# Designing a minibinder around a phosphatase's tryptophan

A tryptophan on a short strand is the landmark of this site, which lies on the catalytic domain of a dual specificity phosphatase from Planctomycetota. Our 65-residue minibinder meets it with a helix and a neighboring sheet. Every structure and binding effect here comes from computation, not measurement.

Target: MNAKLRRLYARSVFYPTLCWNYTLARYLNRRNWWDAIDTNVIVGAYPFSRDVQAMYDAGVRAVVNTCEEYDGPQAEYQRLNIQQLHIPTTDFTHPRLEDVERAVEFVQQHAQAGKTVYIHCKAGRARSATVAICWLMKYRGVSADDAQKTLLAARPHINPRLTQRPVVKQFAMSLAKANSANENS

Starting binder: MREIDPDSPEARDFRLAYATAFSRAGGGRVRIFVEKLSDNFYAVVVRVERRGRRRYYRARMYVSR

Predicted starting complex, target first:
């Protein structure tokens, strides 16, 4: 399926899937809207403007937005001095390696400073989780499979096949090469 | 599960769960209960009591410190 067809499909189903996720989280209490995967790292769904104050009160000072279809609640971010890294990714696809690498470093910069980072897409299951799994691999030193288990334990509705995504494999290979270089020093 | 003091350094590791529970209840008296599930991975339950009603929020999360 080419990129234009994929984009059209994702936009056509945006509201039905957002409504379904909202129902599961807010009416049926079957899912949390967001889950901490680490003390300073959250994976979550589409943050509405009304959610931003709760995010701030929880310590969020930085956001990774992986949605192509949503720019984020910019006015609330500006008012609360929350920094957003926007890496637009078509729904039902994954981010490019370069964007994942940028996002992982953005997450680490803020988390290392004791600031909580909110990584989101529409549902908080796939696009955002791809960034999260790569951050765990790099900065918690776990294998891709263990990072996948970690994410599923913290957020049960996370995509269970993140390790099969080309970008995650590429990221893991890049880490292995870097670690081999450091061991020789 | 064991209860931890909300004002303790340990409670800082669970601040997301605290903030979520407190906000959802609209405030109130907070008690925090934790259980270590594995290395650096915890179950946390936050009980918020407001106007005689108790509400519970539960999460599972890693503690990076």
């Amino acid at each position: 399926m080419n990129a234009k067809l994929r984009r059209l499909y994702a936009r056509s189903v945006f509201y039905p899937t957002l409504c379904w996720n909202y129902t599961l989280a807010r009416y049926l209490n079957r899912r949390n809207w967001w889950d901490a995967i680490d003390t300073n790292v959250i994976v979550g769904a589409y943050p509405f403007s009304r959610d931003v104050q709760a995010m701030y009160d929880a310590g969020v000072r930085a956001v990774v937005n992986t949605c192509e279809e949503y720019d984020g609640p910019q006015a609330e971010y500006q008012r609360l001095n929350i920094q957003q890294l926007h890496i637009p990714t078509t729904d039902f696809t994954h981010p490019r390696l370069e964007d994942v690498e940028r996002a992982v470093e953005f997450v680490q910069q803020h988390a290392q400073a004791g600031k909580t980072v909110y990584i989101h897409c529409k549902a908080g299951r796939a696009r955002s989780a791809t960034v999260a799994i790569c951050w765990l691999m790099k900065y918690r030193g776990v294998s891709a499979d263990d990072a996948q288990k970690t994410l599923l334990a913290a957020r049960p509705h996370i995509n269970p096949r993140l390790t099969q995504r080309p970008v995650v494999k590429q990221f893991a290979m890049s880490l292995a090469k870097a670690n081999s270089a450091n061991e020789n020093s | 599960m064991r209860e931890i003091d909300p004002d303790s350094p340990e409670a800082r590791d669970f601040r997301l769960a605290y903030a979520t529970a407190f906000s959802r209840a609209g405030g109130g008296r907070v008690r925090i209960f934790v259980e270590k599930l594995s290395d650096n991975f915890y179950a946390v339950v936050v009980r918020v009591e407001r106007r005689g009603r108790r509400r519970y929020y539960r999460a599972r999360m890693y503690v990076s410190r």

Each candidate mutates the parent sequence, meaning the best binder so far.

## The helix facing target W34

Does T20S favor or disfavor binding?

Prediction: It disfavors binding. Binder T20 hydrogen-bonds to target W34, but the serine version finds no reliable placement. Serine keeps the hydroxyl, so threonine's methyl group may be what matters.

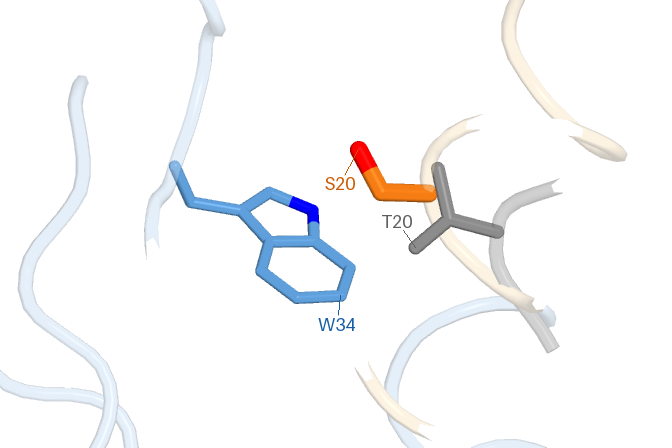
T20S beside target W34, with old side chains gray, new ones orange and target residues blue. Throughout, dashed lines are the polar contacts of just the one model drawn; only those that persist from model to model count as bonds in the text.

Is there any binding benefit from T20L/S23Y/R24E?

Prediction: Yes, a benefit, and this becomes the parent sequence. Binder L20 trades threonine's hydrogen bond for packing against target W34, D35 and I42. Where serine only grazed target A54, Y23 lies against W34, D51 and A54 and hydrogen-bonds to D51. E24 replaces an idle arginine, forming a salt bridge with target R26 and hydrogen-bonding to W34. All three now touch the tryptophan, and their contributions cannot be separated.

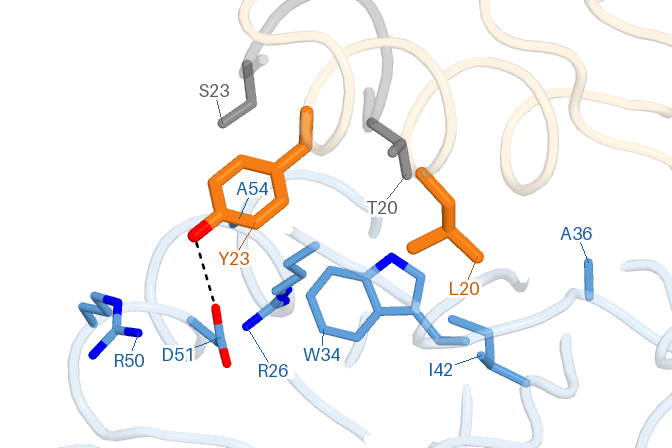
S23Y and T20L near target W34, I42, D51 and A54.

True or false: with D13E/L16Y, the binder no longer binds as well as the parent sequence?

Prediction: True, it binds less well, and its position becomes uncertain. Binder D13 only brushes target T39, whereas L16 nestles among target A36, T39, N40, I42, A58 and T116. Tyrosine may be too bulky there.

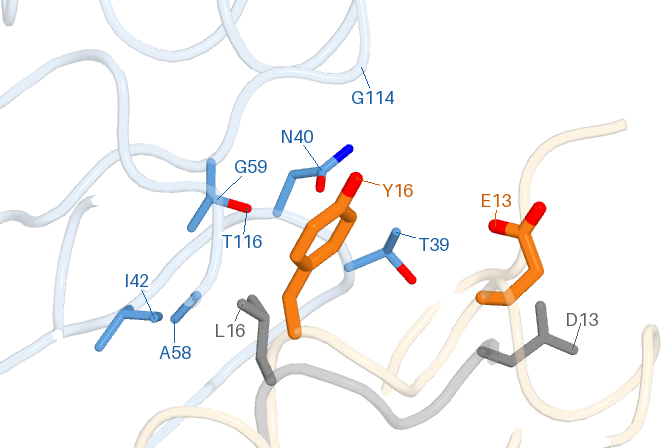
L16Y and D13E near target T39, I42 and A58.

## The binder's loops and helix face

Does N40R/S64N help or hurt binding?

Prediction: It helps greatly, and both mutations are kept. The contacts don't explain why. Like serine, binder N64 hydrogen-bonds to target R140 and makes a backbone hydrogen bond with T39. Binder position 40, previously unengaged, now puts a positive charge near target R140, normally an unfavorable pairing.

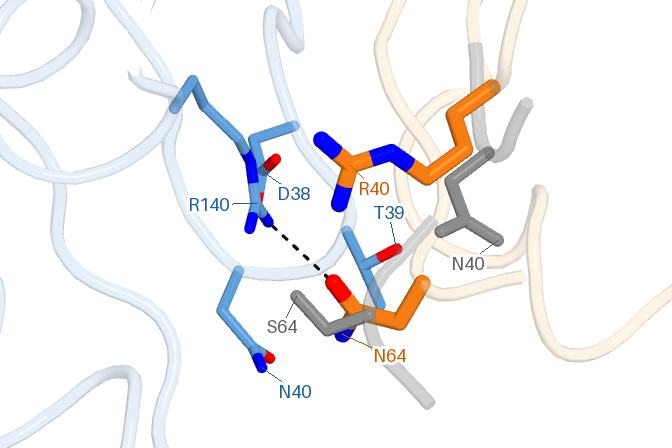
S64N and N40R near target T39 and R140.

Does binding gain anything from L20F/Y23N/R58Q?

Prediction: No, it suffers badly. Binder F20 leaves target I42 for N32 and W33, still touching W34. N23 reaches only target A54, giving up tyrosine's packing on W34 and hydrogen bonds to D51 and the R50 backbone. Binder E24 also loses the tryptophan, while Q58 keeps arginine's backbone bond to target N32. The disrupted helix contacts are the likely cause.

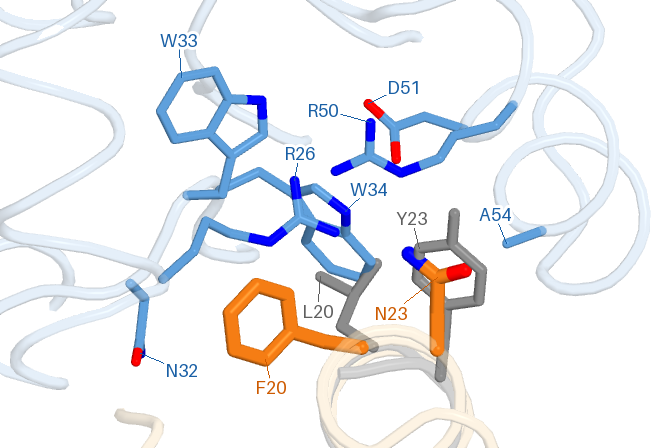
Y23N and L20F near target W34, D51 and A54.

True or false: L16Y/Y23F weakens binding?

Prediction: True, by a wide margin, and no dependable complex emerges. Phenylalanine lacks the hydroxyl that binder Y23 can offer target D51 and R50. Tyrosine may also crowd position 16, so either mutation could be responsible.

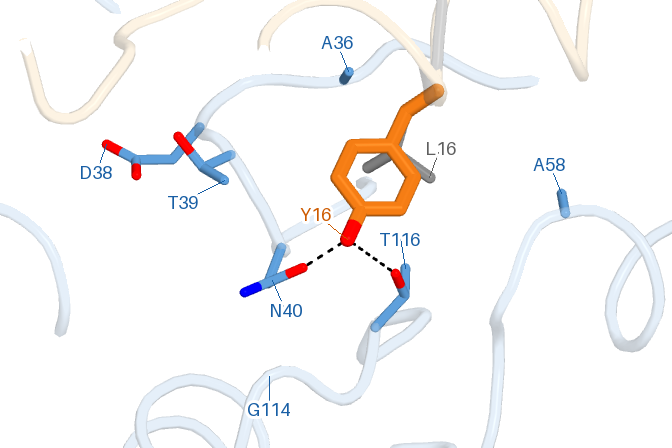
L16Y near target A36, T39 and A58.

## The third strand and the adjoining helix

Is A59S favorable or unfavorable for binding?

Prediction: Unfavorable. Binder A59 has no lasting target contact, and serine only skims target D35. Meanwhile, binder R60 loses its packing against target A154. Serine may add a polar group without a good partner.

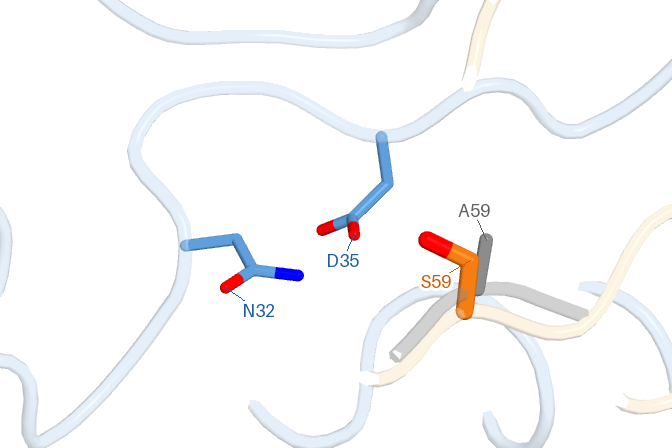
A59S beside target N32 and D35.

Any binding benefit from Y57K/N64A?

Prediction: None. It's a major liability, leaving the binder without a trustworthy position. Binder Y57 hardly meets target N32, but N64 hydrogen-bonds to target R140, which alanine's side chain cannot do. That loss is a plausible cause, though lysine may contribute.

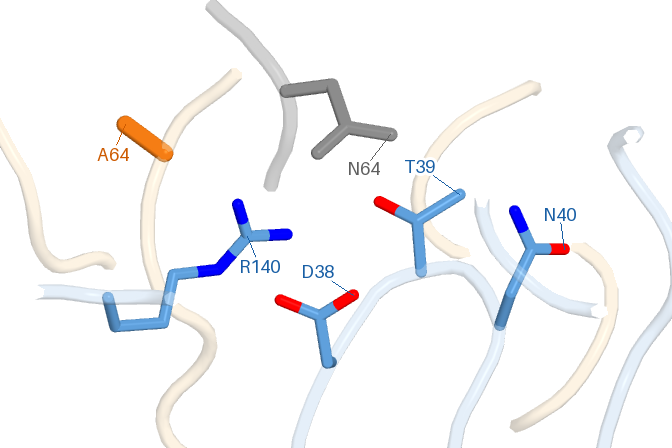
N64A, laid onto the parent's pose, near target T39 and R140.

True or false: R15E/E24Q binds less well than the parent sequence?

Prediction: True, far less well, with no settled binding mode. Binder R15 hydrogen-bonds to target N40, T116 and the A58 backbone, and glutamate cannot replace it as a donor. Glutamine at 24 lacks the charge for a salt bridge with target R26.

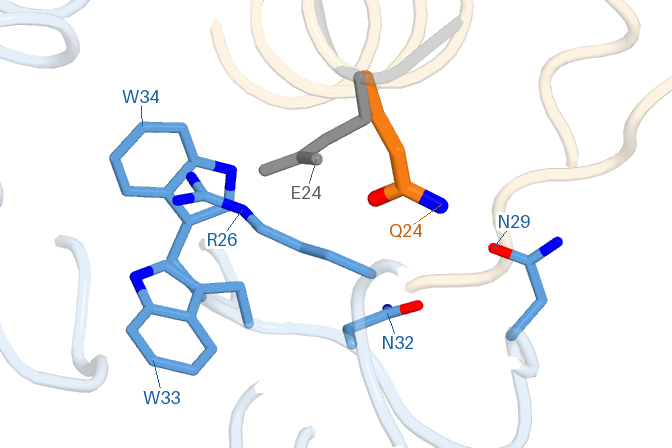
E24Q, laid onto the parent's pose, near target R26 and W34.

Does D13N/A59S/R60V favor or disfavor binding?

Prediction: It disfavors binding, despite new contacts. Binder V60 keeps arginine's packing on target A153 and A154, adds T150, and pairs its backbone with A36 and D38. S59 now touches target A36, while position 13 still grazes T39. However, binder R15 loses its bonds to target N40 and T116. Gains along the strand may come at the helix's expense, and A59S is already unfavorable alone.

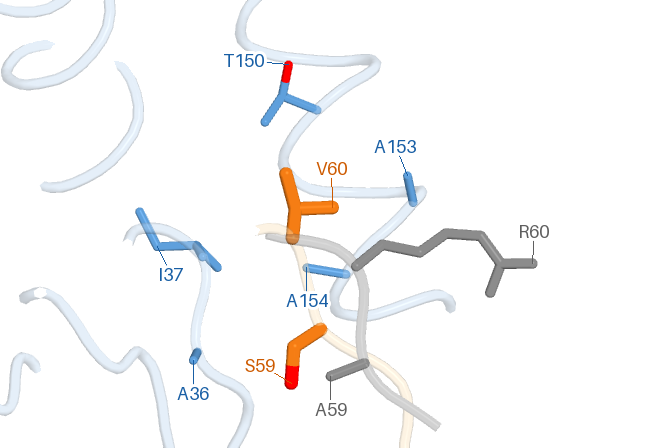
R60V and A59S near target A36, T150, A153 and A154.

Does D13N/Y57F/R65Q bring any binding benefit?

Prediction: Yes, it does, and all three join the parent sequence. The contacts offer no explanation. Before and after, binder position 13 brushes target T39, position 57 brushes target N32, and position 65 makes no consistent contact.

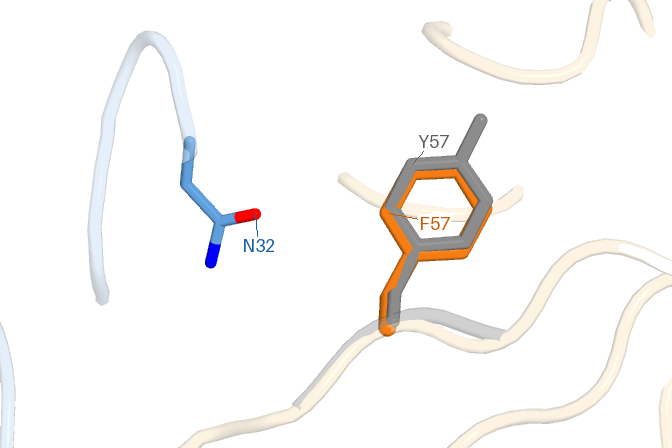
Y57F beside target N32.

## The strand edge and the patch around target I42

True or false: Y23D/Y62P costs the binder affinity?

Prediction: True, it costs a great deal, and the docking is unreliable. Binder Y62 pairs its backbone with target I37 and T39 and rests against D38, L136, R140 and T150. Proline lacks the backbone NH used in strand pairing. Aspartate at 23 removes the ring from target W34 and could repel target D51.

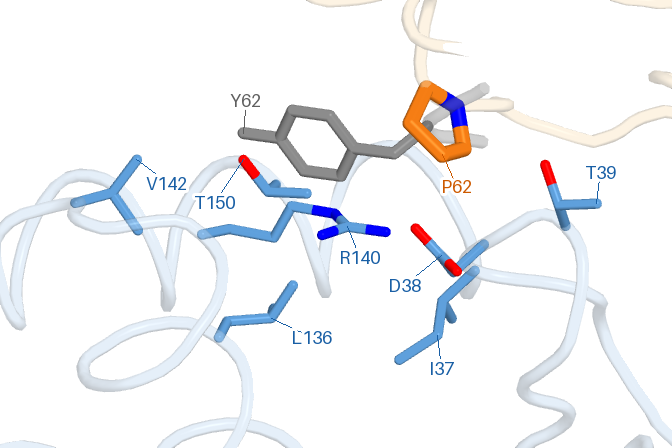
Y62P, laid onto the parent's pose, near target I37, T39 and R140.

Does R15S/L20V/V63H help or hinder binding?

Prediction: It hinders binding severely, with no convincing placement. Serine probably cannot reach binder R15's hydrogen-bond partners, and valine has less reach than L20 toward target W34 and I42. Binder V63 only skims target T39, so histidine's role is unclear.

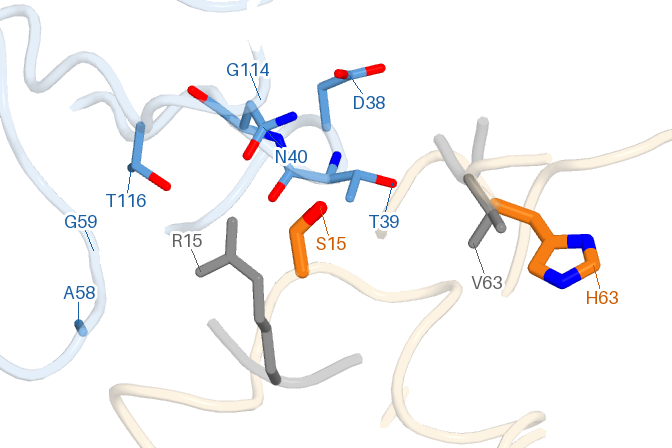
R15S and V63H, laid onto the parent's pose, near target T39, N40 and T116.

Is there a binding benefit from L20A/Y23L/Y62F?

Prediction: No, there is a large penalty, and the complex is poorly defined. Binder positions 20 and 23 both shrink, presumably uncovering target W34, and leucine cannot hydrogen-bond to target D51. F62 retains a ring and could still pair its backbone, making it the mildest change chemically.

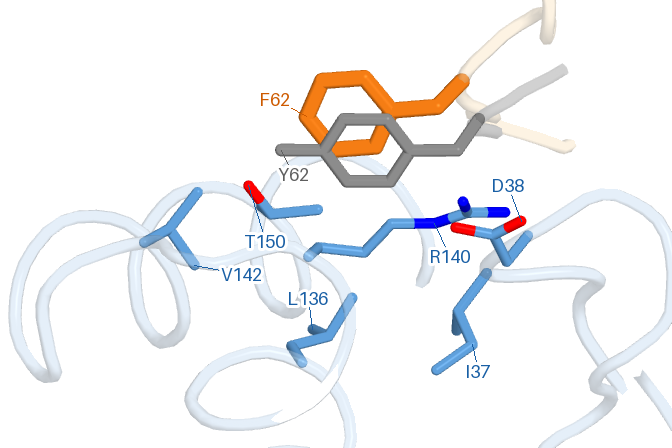
Y62F near target L136, R140 and T150.

True or false: with L16A, the binder no longer binds as well as the parent sequence?

Prediction: False, it binds better, and the mutation is kept. Of leucine's many neighbors, alanine retains only target I42. But binder R15 and L20 now pack against target A58, and N13 gains a backbone hydrogen bond to target T39. R15 gives up target N40 and T116, and binder N64 loses its backbone bond to T39. A smaller side chain may let the helix settle more comfortably.

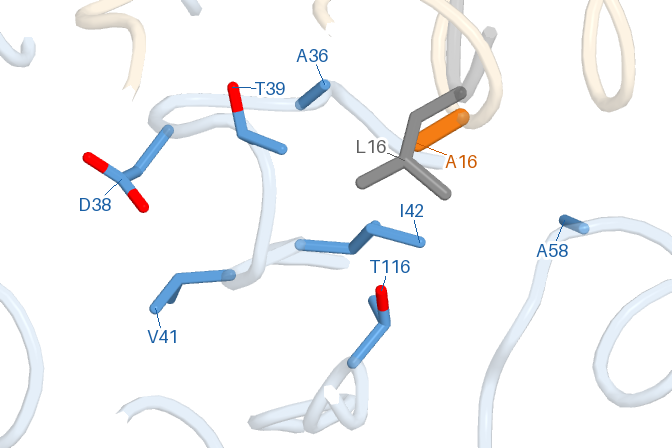
L16A near target A36, I42 and A58.

Does A16Y/M61Y/Y62S favor or disfavor binding?

Prediction: It strongly disfavors binding, and no credible arrangement appears. Tyrosines replace binder A16, against target I42, and M61, against target A36, I37 and D38, possibly crowding both spots. Serine at 62 removes the ring that covers target L136, R140 and T150.

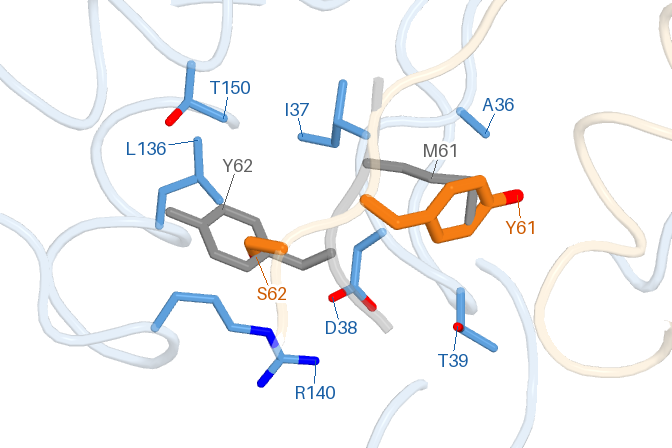
Y62S and M61Y, laid onto the parent's pose, near target I37, D38 and T150.

## The whole interface

The best design carries D13N/L16A/T20L/S23Y/R24E/N40R/Y57F/S64N/R65Q. It is predicted to bind far better than the starting binder, with a confidently modeled interface.

Final binder: MREIDPDSPEARNFRAAYALAFYEAGGGRVRIFVEKLSDRFYAVVVRVERRGRRRYFRARMYVNQ

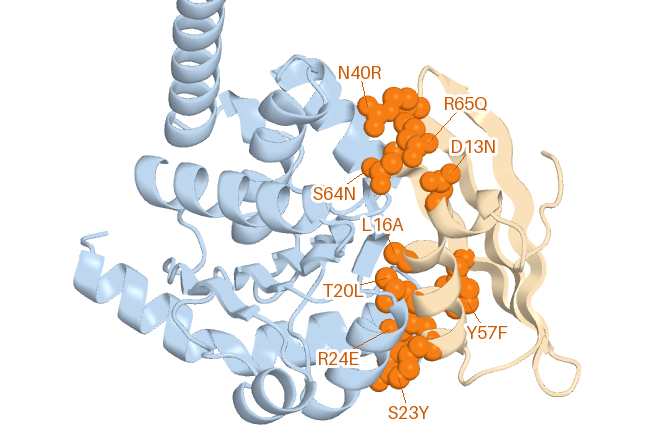
The final complex, with the target pale blue, the binder pale orange and mutated side chains as orange spheres.

The predictions favor a helix that surrounds target W34: leucine at binder position 20, tyrosine at 23 reaching target D51, and glutamate at 24 pairing with target R26. Nearby, they favor a small residue at 16 and retain arginine at 15, beside target A58.

On the strand, they favor alanine at binder position 59, methionine at 61, and tyrosine at 62 with its backbone paired to target I37 and T39. Position 64 appears to need a polar side chain that can hydrogen-bond to target R140. Most of these preferences come from combined mutations, so they remain inferences.

The predictions argue against tyrosine at 16, serine at 59, small residues at 20, proline at 62 and giving up Y23. Extra contacts alone are a poor guide, since the best modeled fit here involves trimming a well-connected side chain.